# Exploring a nanobody interface with a DUF1311 protein

The target is a DUF1311 domain-containing protein from Comamonadaceae, and the sequence used here may be a single domain of it. The binder is a 119-residue nanobody.

Target sequence: MTSFAACASAASPPASISPYALREECSAFSQAGMHDCLAKKAASSQKELRQAEERATDTLSKWDEDGKYVSQSKSRLATSIKDFSKYRDTQCDFQASLSGGGAGNSREIGRLACVSELNYVRARQLLEAVNDLPLK

Starting nanobody: QVQLVESGGGLVQAGGTLKLSCAASGSISRFLILAWYRQAPGKQRELVASIGFLGTTMYADSVKGRFTISKDNAENTLYLRMNSLKPEDTAVYYCKAEDFTIFGSISYWGQGTQVTVSS

The site is mostly helical, taking in target residues Ala21 to Glu25, Lys40 to Gln51 and Tyr120 to Leu127, with a short strand at Ser16 to Ser18 alongside. Residues are numbered sequentially along each chain, with no antibody numbering scheme. Every structure and outcome here is a prediction, and none comes from measurement. Each variant is built on, and compared with, the best design so far, called the parent sequence.

1. What does Glu98Gln do in CDR3? The binder's Glu98 sits near a like charge, target Glu25. The mutation is predicted to be harmless but brings no clear gain, so the parent stays. Gln98 hydrogen bonds to Glu25, and binder Phe100 picks up target Val121. Trading a repulsion for a hydrogen bond looks attractive, yet this pairing seems to carry little weight.

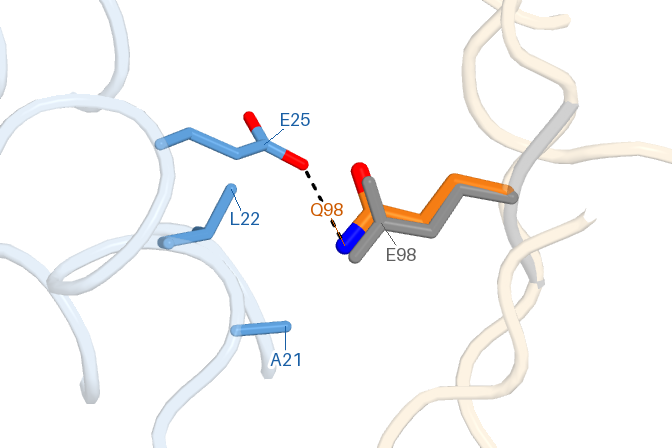
Glu98Gln near target Ala21, Leu22 and Glu25, with the old side chain in gray, the new one in orange and target residues in blue. These views use one predicted model apiece and draw its polar contacts as dashes; some don't hold up in repeat predictions, and the text doesn't count them.

2. How does Arg30Trp play out in CDR1? The binder's Arg30 lies close to another positive residue, target Arg124. Predicted affinity is essentially unchanged, and Arg30 is retained. Trp30 makes a backbone hydrogen bond to Arg124, while binder Phe100 reaches target Glu117. Perhaps these flexible arginines already avoid each other well enough that removing one charge offers little.

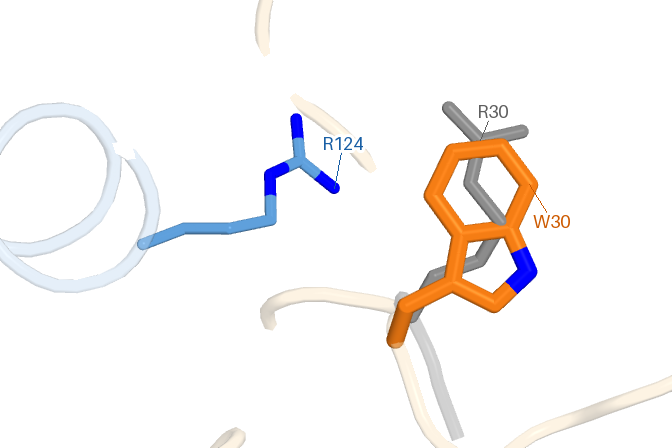
Arg30Trp beside target Arg124, with the old binder laid onto the new pose.

3. What happens when Met58Ala shortens a CDR2 side chain? The binder's Met58 rests against target Lys40 and Lys41. The mutation is predicted to be tolerated, with no advantage over the parent. Ala58 only grazes target Ser44, and binder Phe100 again gains target Glu117. Packing against mobile lysine side chains is probably worth little here.

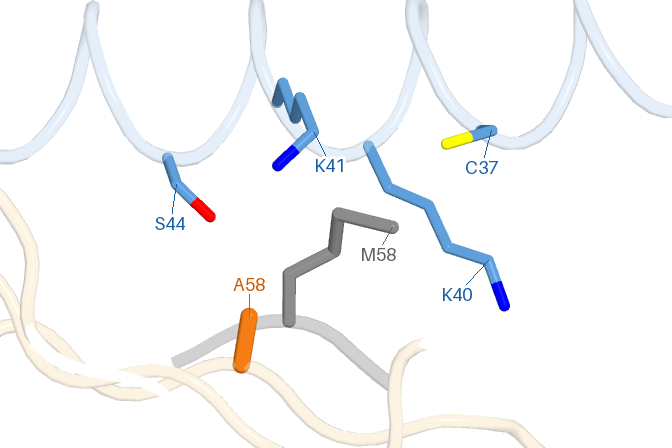
Met58Ala with target Cys37, Lys40, Lys41 and Ser44.

4. What is the effect of Ser105Gly? In CDR3, the binder's Ser105 pairs backbone to backbone with Ser18 of the target strand. The mutation is predicted to stabilize the complex, and this variant becomes the parent. Gly105 keeps the backbone bond, and binder Phe100 adds packing on target Glu117 and Val121. Glycine may let the loop settle more comfortably, although each of those contacts also appeared in an earlier variant without any benefit.

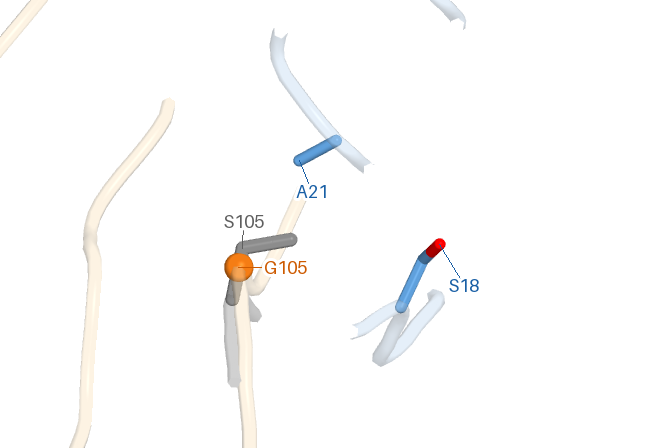
Ser105Gly next to target Ser18 and Ala21.

5. Where does Leu54Gly lead? The binder's Leu54, in CDR2, packs against target Glu48, Gln51, Ala52 and Leu127, and its backbone hydrogen bonds to Glu48. Predicted affinity increases greatly, and the mutation is carried forward. The Gly54 backbone bonds to both Glu48 and target Arg55. Elsewhere, binder Arg30 forms a salt bridge with target Glu128, binder Phe53 packs on that same glutamate, and framework Gln44 bonds to the backbone of target Ala28. Binder Gly55 loses its bond to Glu48, and Thr56 its packing on target Ser44. Despite its many contacts, the leucine may have kept the loop from seating well against the helix.

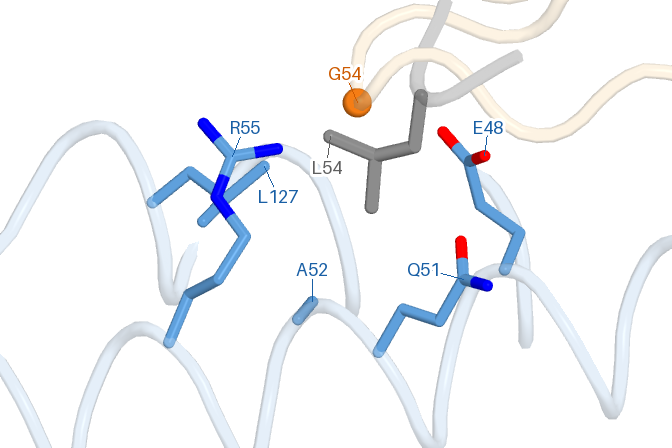
Leu54Gly among target Glu48, Gln51, Ala52, Arg55 and Leu127.

6. How does the complex respond to Phe31Gln? The binder's Phe31, in CDR1, only brushes target Arg124. This variant is a much poorer predicted binder and is dropped. The pose shifts, with Gln31 packing on target Arg124 and Leu127 and binder Phe53 on target Ala123. Binder Arg30 gives up its bonds to Arg124 and Glu128 for a salt bridge with target Asp132, and binder Leu32 leaves target Tyr120. The phenylalanine may support the shape of CDR1, a role its target contacts would not reveal.

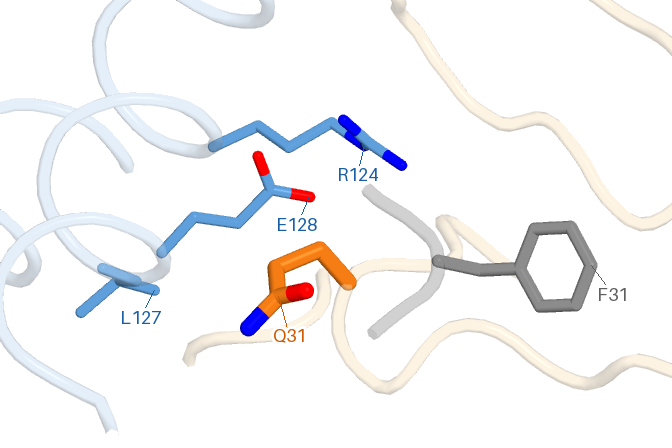
Phe31Gln with target Arg124, Leu127 and Glu128, the old binder laid onto the new pose.

7. What comes of adding a methyl group through Gly52Ala? The binder's Gly52, in CDR2, makes only glancing contact with target Glu48. The mutation is predicted to be advantageous and joins the parent sequence. Ala52 packs against both Glu48 and target Tyr120. It probably fills a small gap between their helices, enough to outweigh the loss of hydrogen bonds from binder Gln44 to target Ala28 and from the binder's Phe53 backbone to Glu48.

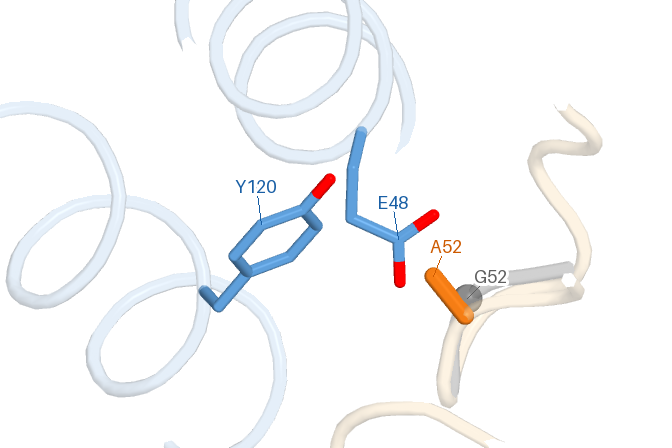
Gly52Ala with target Glu48 and Tyr120.

8. And what about Gly55Ile, further along CDR2? The binder's Gly55 is likewise in faint contact with target Glu48. The mutation is predicted to be very damaging, so the glycine stays. No reliable pose emerges, which leaves the new contacts unknown. One possibility is that this turn needs a backbone shape that glycine adopts easily and a branched isoleucine does not.

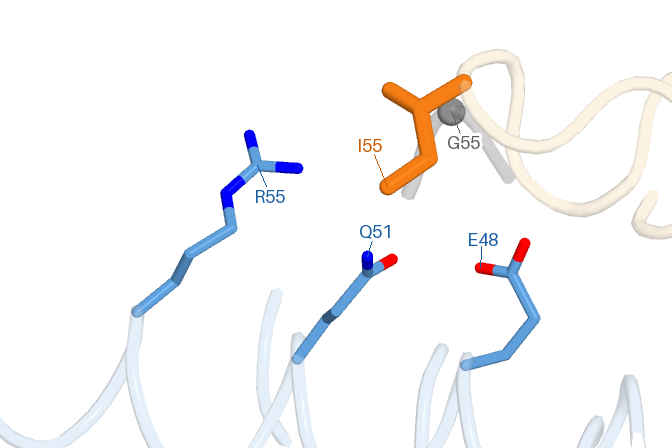
Gly55Ile with target Glu48, Gln51 and Arg55.

9. Does Ser107Met alter the picture along the strand? The binder's Ser107, in CDR3, shares a backbone hydrogen bond with target Ser16. Predicted affinity holds steady, and the parent is kept. Met107 preserves that bond and adds packing on target Ala21. The interaction here seems to rest on the main chain, which either residue can supply.

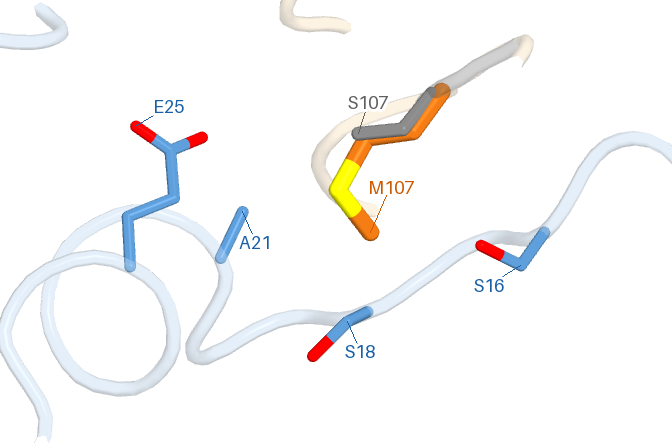
Ser107Met near target Ser16, Ser18, Ala21 and Glu25.

10. What follows from Ile106Asn, one position back? The binder's Ile106 lies against target Ile17 in a hydrophobic pairing. The swap is predicted to be harmless, though it is not adopted. Asn106 finds no lasting partner, binder Gly105 loses its backbone bond to target Ser18, and binder Tyr108 comes off target Ala15. The contacts do not explain why these losses cost so little.

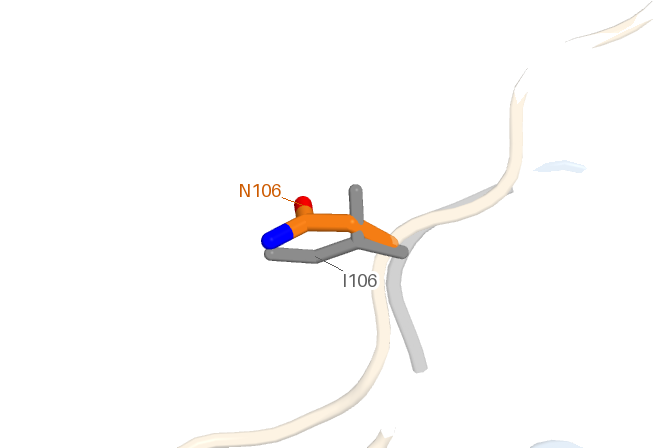
Ile106Asn, with the old binder laid onto the new pose and no target residue close enough to be drawn.

11. How does a hydrophobic residue fare in Glu98Leu? The binder's Glu98 is still next to the negative charge of target Glu25. This variant is neither a better nor a poorer predicted binder, so Glu98 remains. Leu98 skims target Ala21, Leu22 and Glu25, and binder Phe100 loses its packing on target Tyr120. With acidic, amide and hydrophobic side chains all comparable, the position looks permissive.

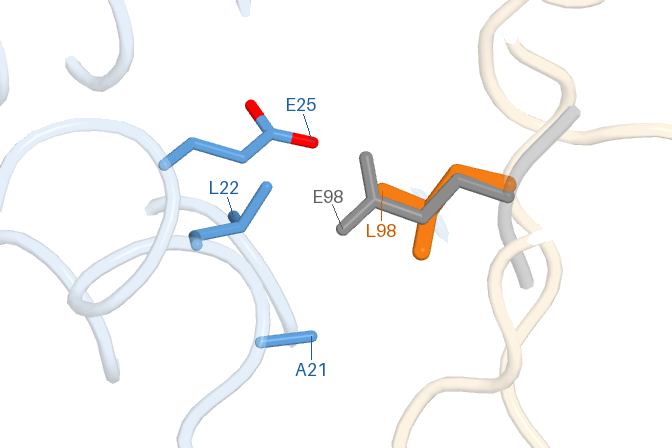
Glu98Leu with target Ala21, Leu22 and Glu25.

12. What does Ala52Tyr do to CDR2? The binder's Ala52 sits against target Glu48 and Tyr120. The mutation is predicted to destabilize the complex severely and is discarded. Tyr52 still packs on Tyr120 and hydrogen bonds to target Lys41, while binder Leu47 gains target Glu25. However, binder Ile33 loses Tyr120, binder Thr56 loses target Lys47, and the hydrogen bond from binder Tyr37 to Glu25 breaks. A space that suits a methyl group is probably too tight for a ring, which displaces its neighbors.

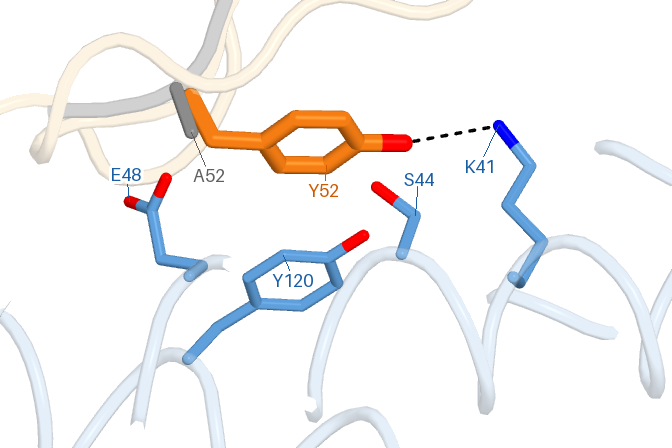
Ala52Tyr among target Lys41, Ser44, Glu48 and Tyr120.

13. Does the kind of positive charge matter in Lys96Arg? At the base of CDR3, the binder's Lys96 forms a salt bridge with target Glu25. The exchange is predicted to be tolerated without improving on the parent, which stands. Arg96 makes the same salt bridge, suggesting that either basic side chain can serve this glutamate.

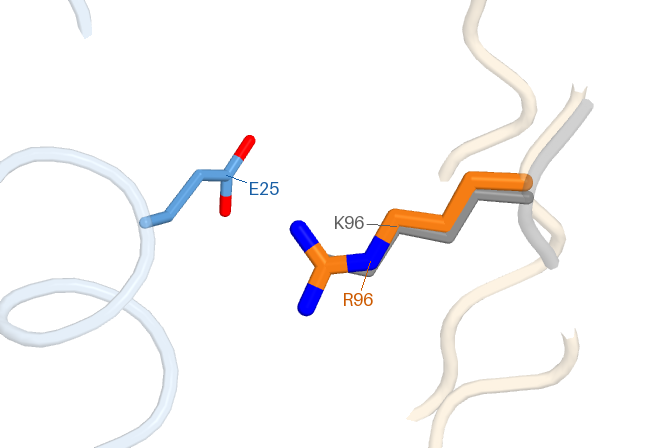
Lys96Arg beside target Glu25.

14. What does Phe31Arg bring to CDR1? The binder's Phe31 has just its light contact with target Arg124. Predicted affinity decreases sharply, and the phenylalanine is kept. Arg31 makes no persistent target contact, binder Leu32 loses target Tyr120, and binder Phe53 loses target Glu128. Repulsion from Arg124 could contribute, but uncharged glutamine also fared badly and also broke the Leu32 contact. Loss of the ring's support for the loop would account for both results.

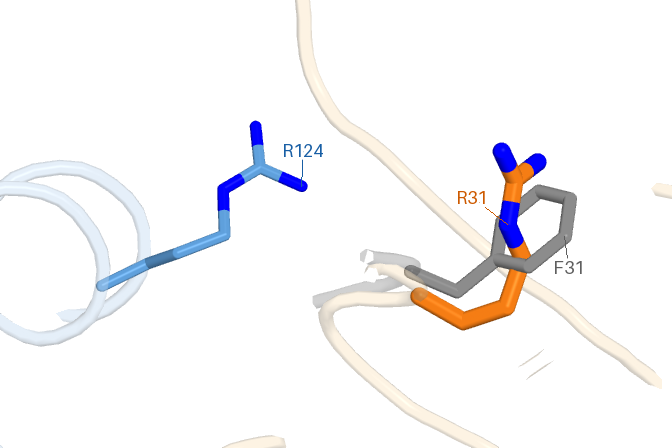
Phe31Arg near target Arg124.

15. What changes with Gly104Ser? The binder's Gly104, in CDR3, lightly touches target Ser18 and Pro19. The mutation is predicted to be neutral and is not taken up. Ser104 grazes the same residues along with target Ile17. There appears to be room for a small side chain, but little for it to grip.

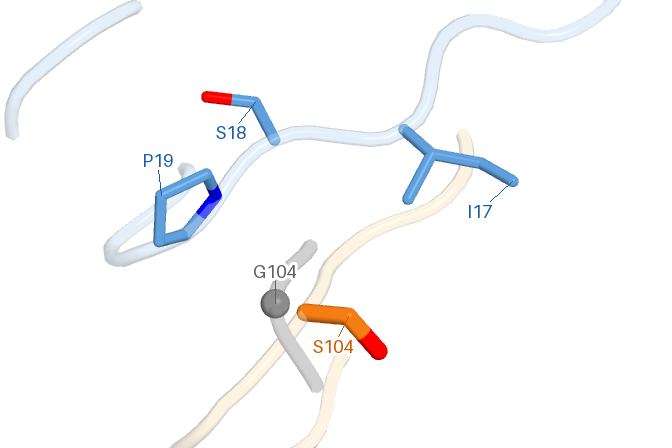
Gly104Ser alongside target Ile17, Ser18 and Pro19.

16. How does Phe53Thr affect the interface? The binder's Phe53, in CDR2, lies across target Arg124, Leu127 and Glu128. The mutation is predicted to be harmful, and the parent is unchanged. Thr53 makes only slight contact with target Glu48, Arg124 and Leu127. Binder Arg30 moves away from Arg124 but also loses its salt bridge to Glu128. Threonine is probably too small to cover the leucine and the aliphatic stems of its charged neighbors.

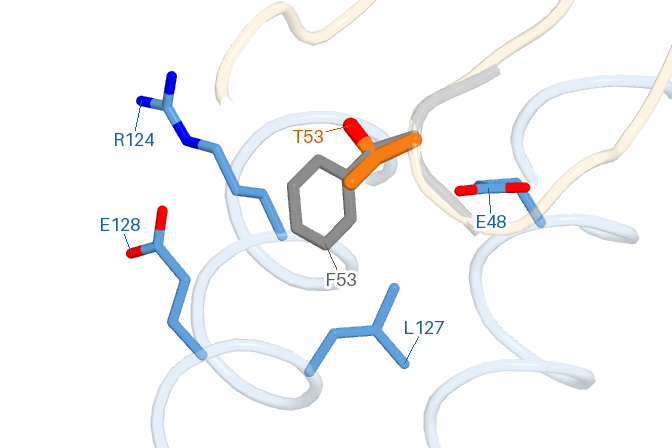
Phe53Thr with target Glu48, Arg124, Leu127 and Glu128.

17. What happens when Tyr108His exchanges one ring for another? The binder's Tyr108, in CDR3, leans on target Ala15. Predicted affinity stays about level, so the tyrosine remains. His108 packs on the same alanine, and the smaller ring seems sufficient for this modest contact.

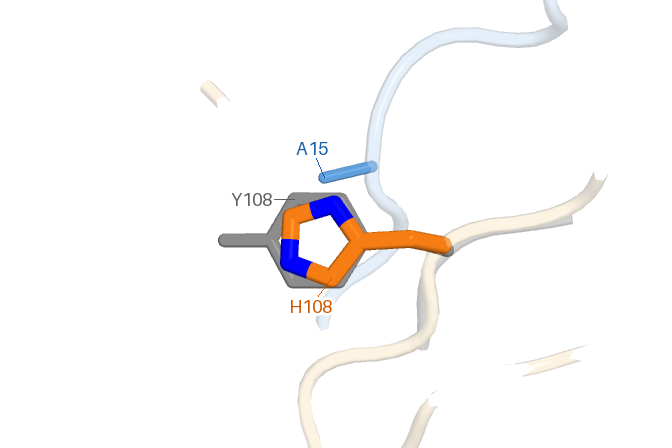
Tyr108His next to target Ala15.

The best design overall is Gly52Ala/Leu54Gly/Ser105Gly. It is a far better predicted binder than the starting nanobody, and its interface is modelled with confidence.

Final nanobody: QVQLVESGGGLVQAGGTLKLSCAASGSISRFLILAWYRQAPGKQRELVASIAFGGTTMYADSVKGRFTISKDNAENTLYLRMNSLKPEDTAVYYCKAEDFTIFGGISYWGQGTQVTVSS

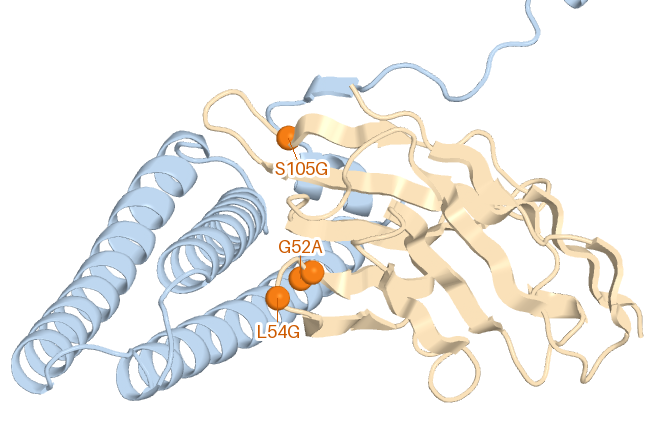
The whole final complex, with the target in pale blue, the binder in pale orange and the side chains that differ from the start as orange spheres.

So what does this target want? The predictions favor a compact CDR2 against the helix bearing target Glu48. That means alanine at binder position 52, glycine at 54, where the backbone bonds to target Glu48 and Arg55, and glycine at 55. They also favor a large hydrophobic ring at binder position 53 to cover target Arg124, Leu127 and Glu128, and phenylalanine at 31, probably to support CDR1.

In the final model, binder Leu32, Ile33 and Phe100 gather around target Tyr120, binder Asp99 pairs with target Arg124, and binder Thr56 bonds to target Glu48 and Gln51, although none of these binder positions was varied. CDR3 meets the target strand through its backbone, with glycine preferred to serine at 105, and either lysine or arginine at 96 pairs with target Glu25.

Binder positions 30, 58, 98, 104, 106, 107 and 108 accept the substitutions tried with little predicted effect, even those that remove a like charge. The changes the predictions argue against are bulky side chains at 52, 54 or 55, a small residue at 53, and polar or charged replacements for Phe31.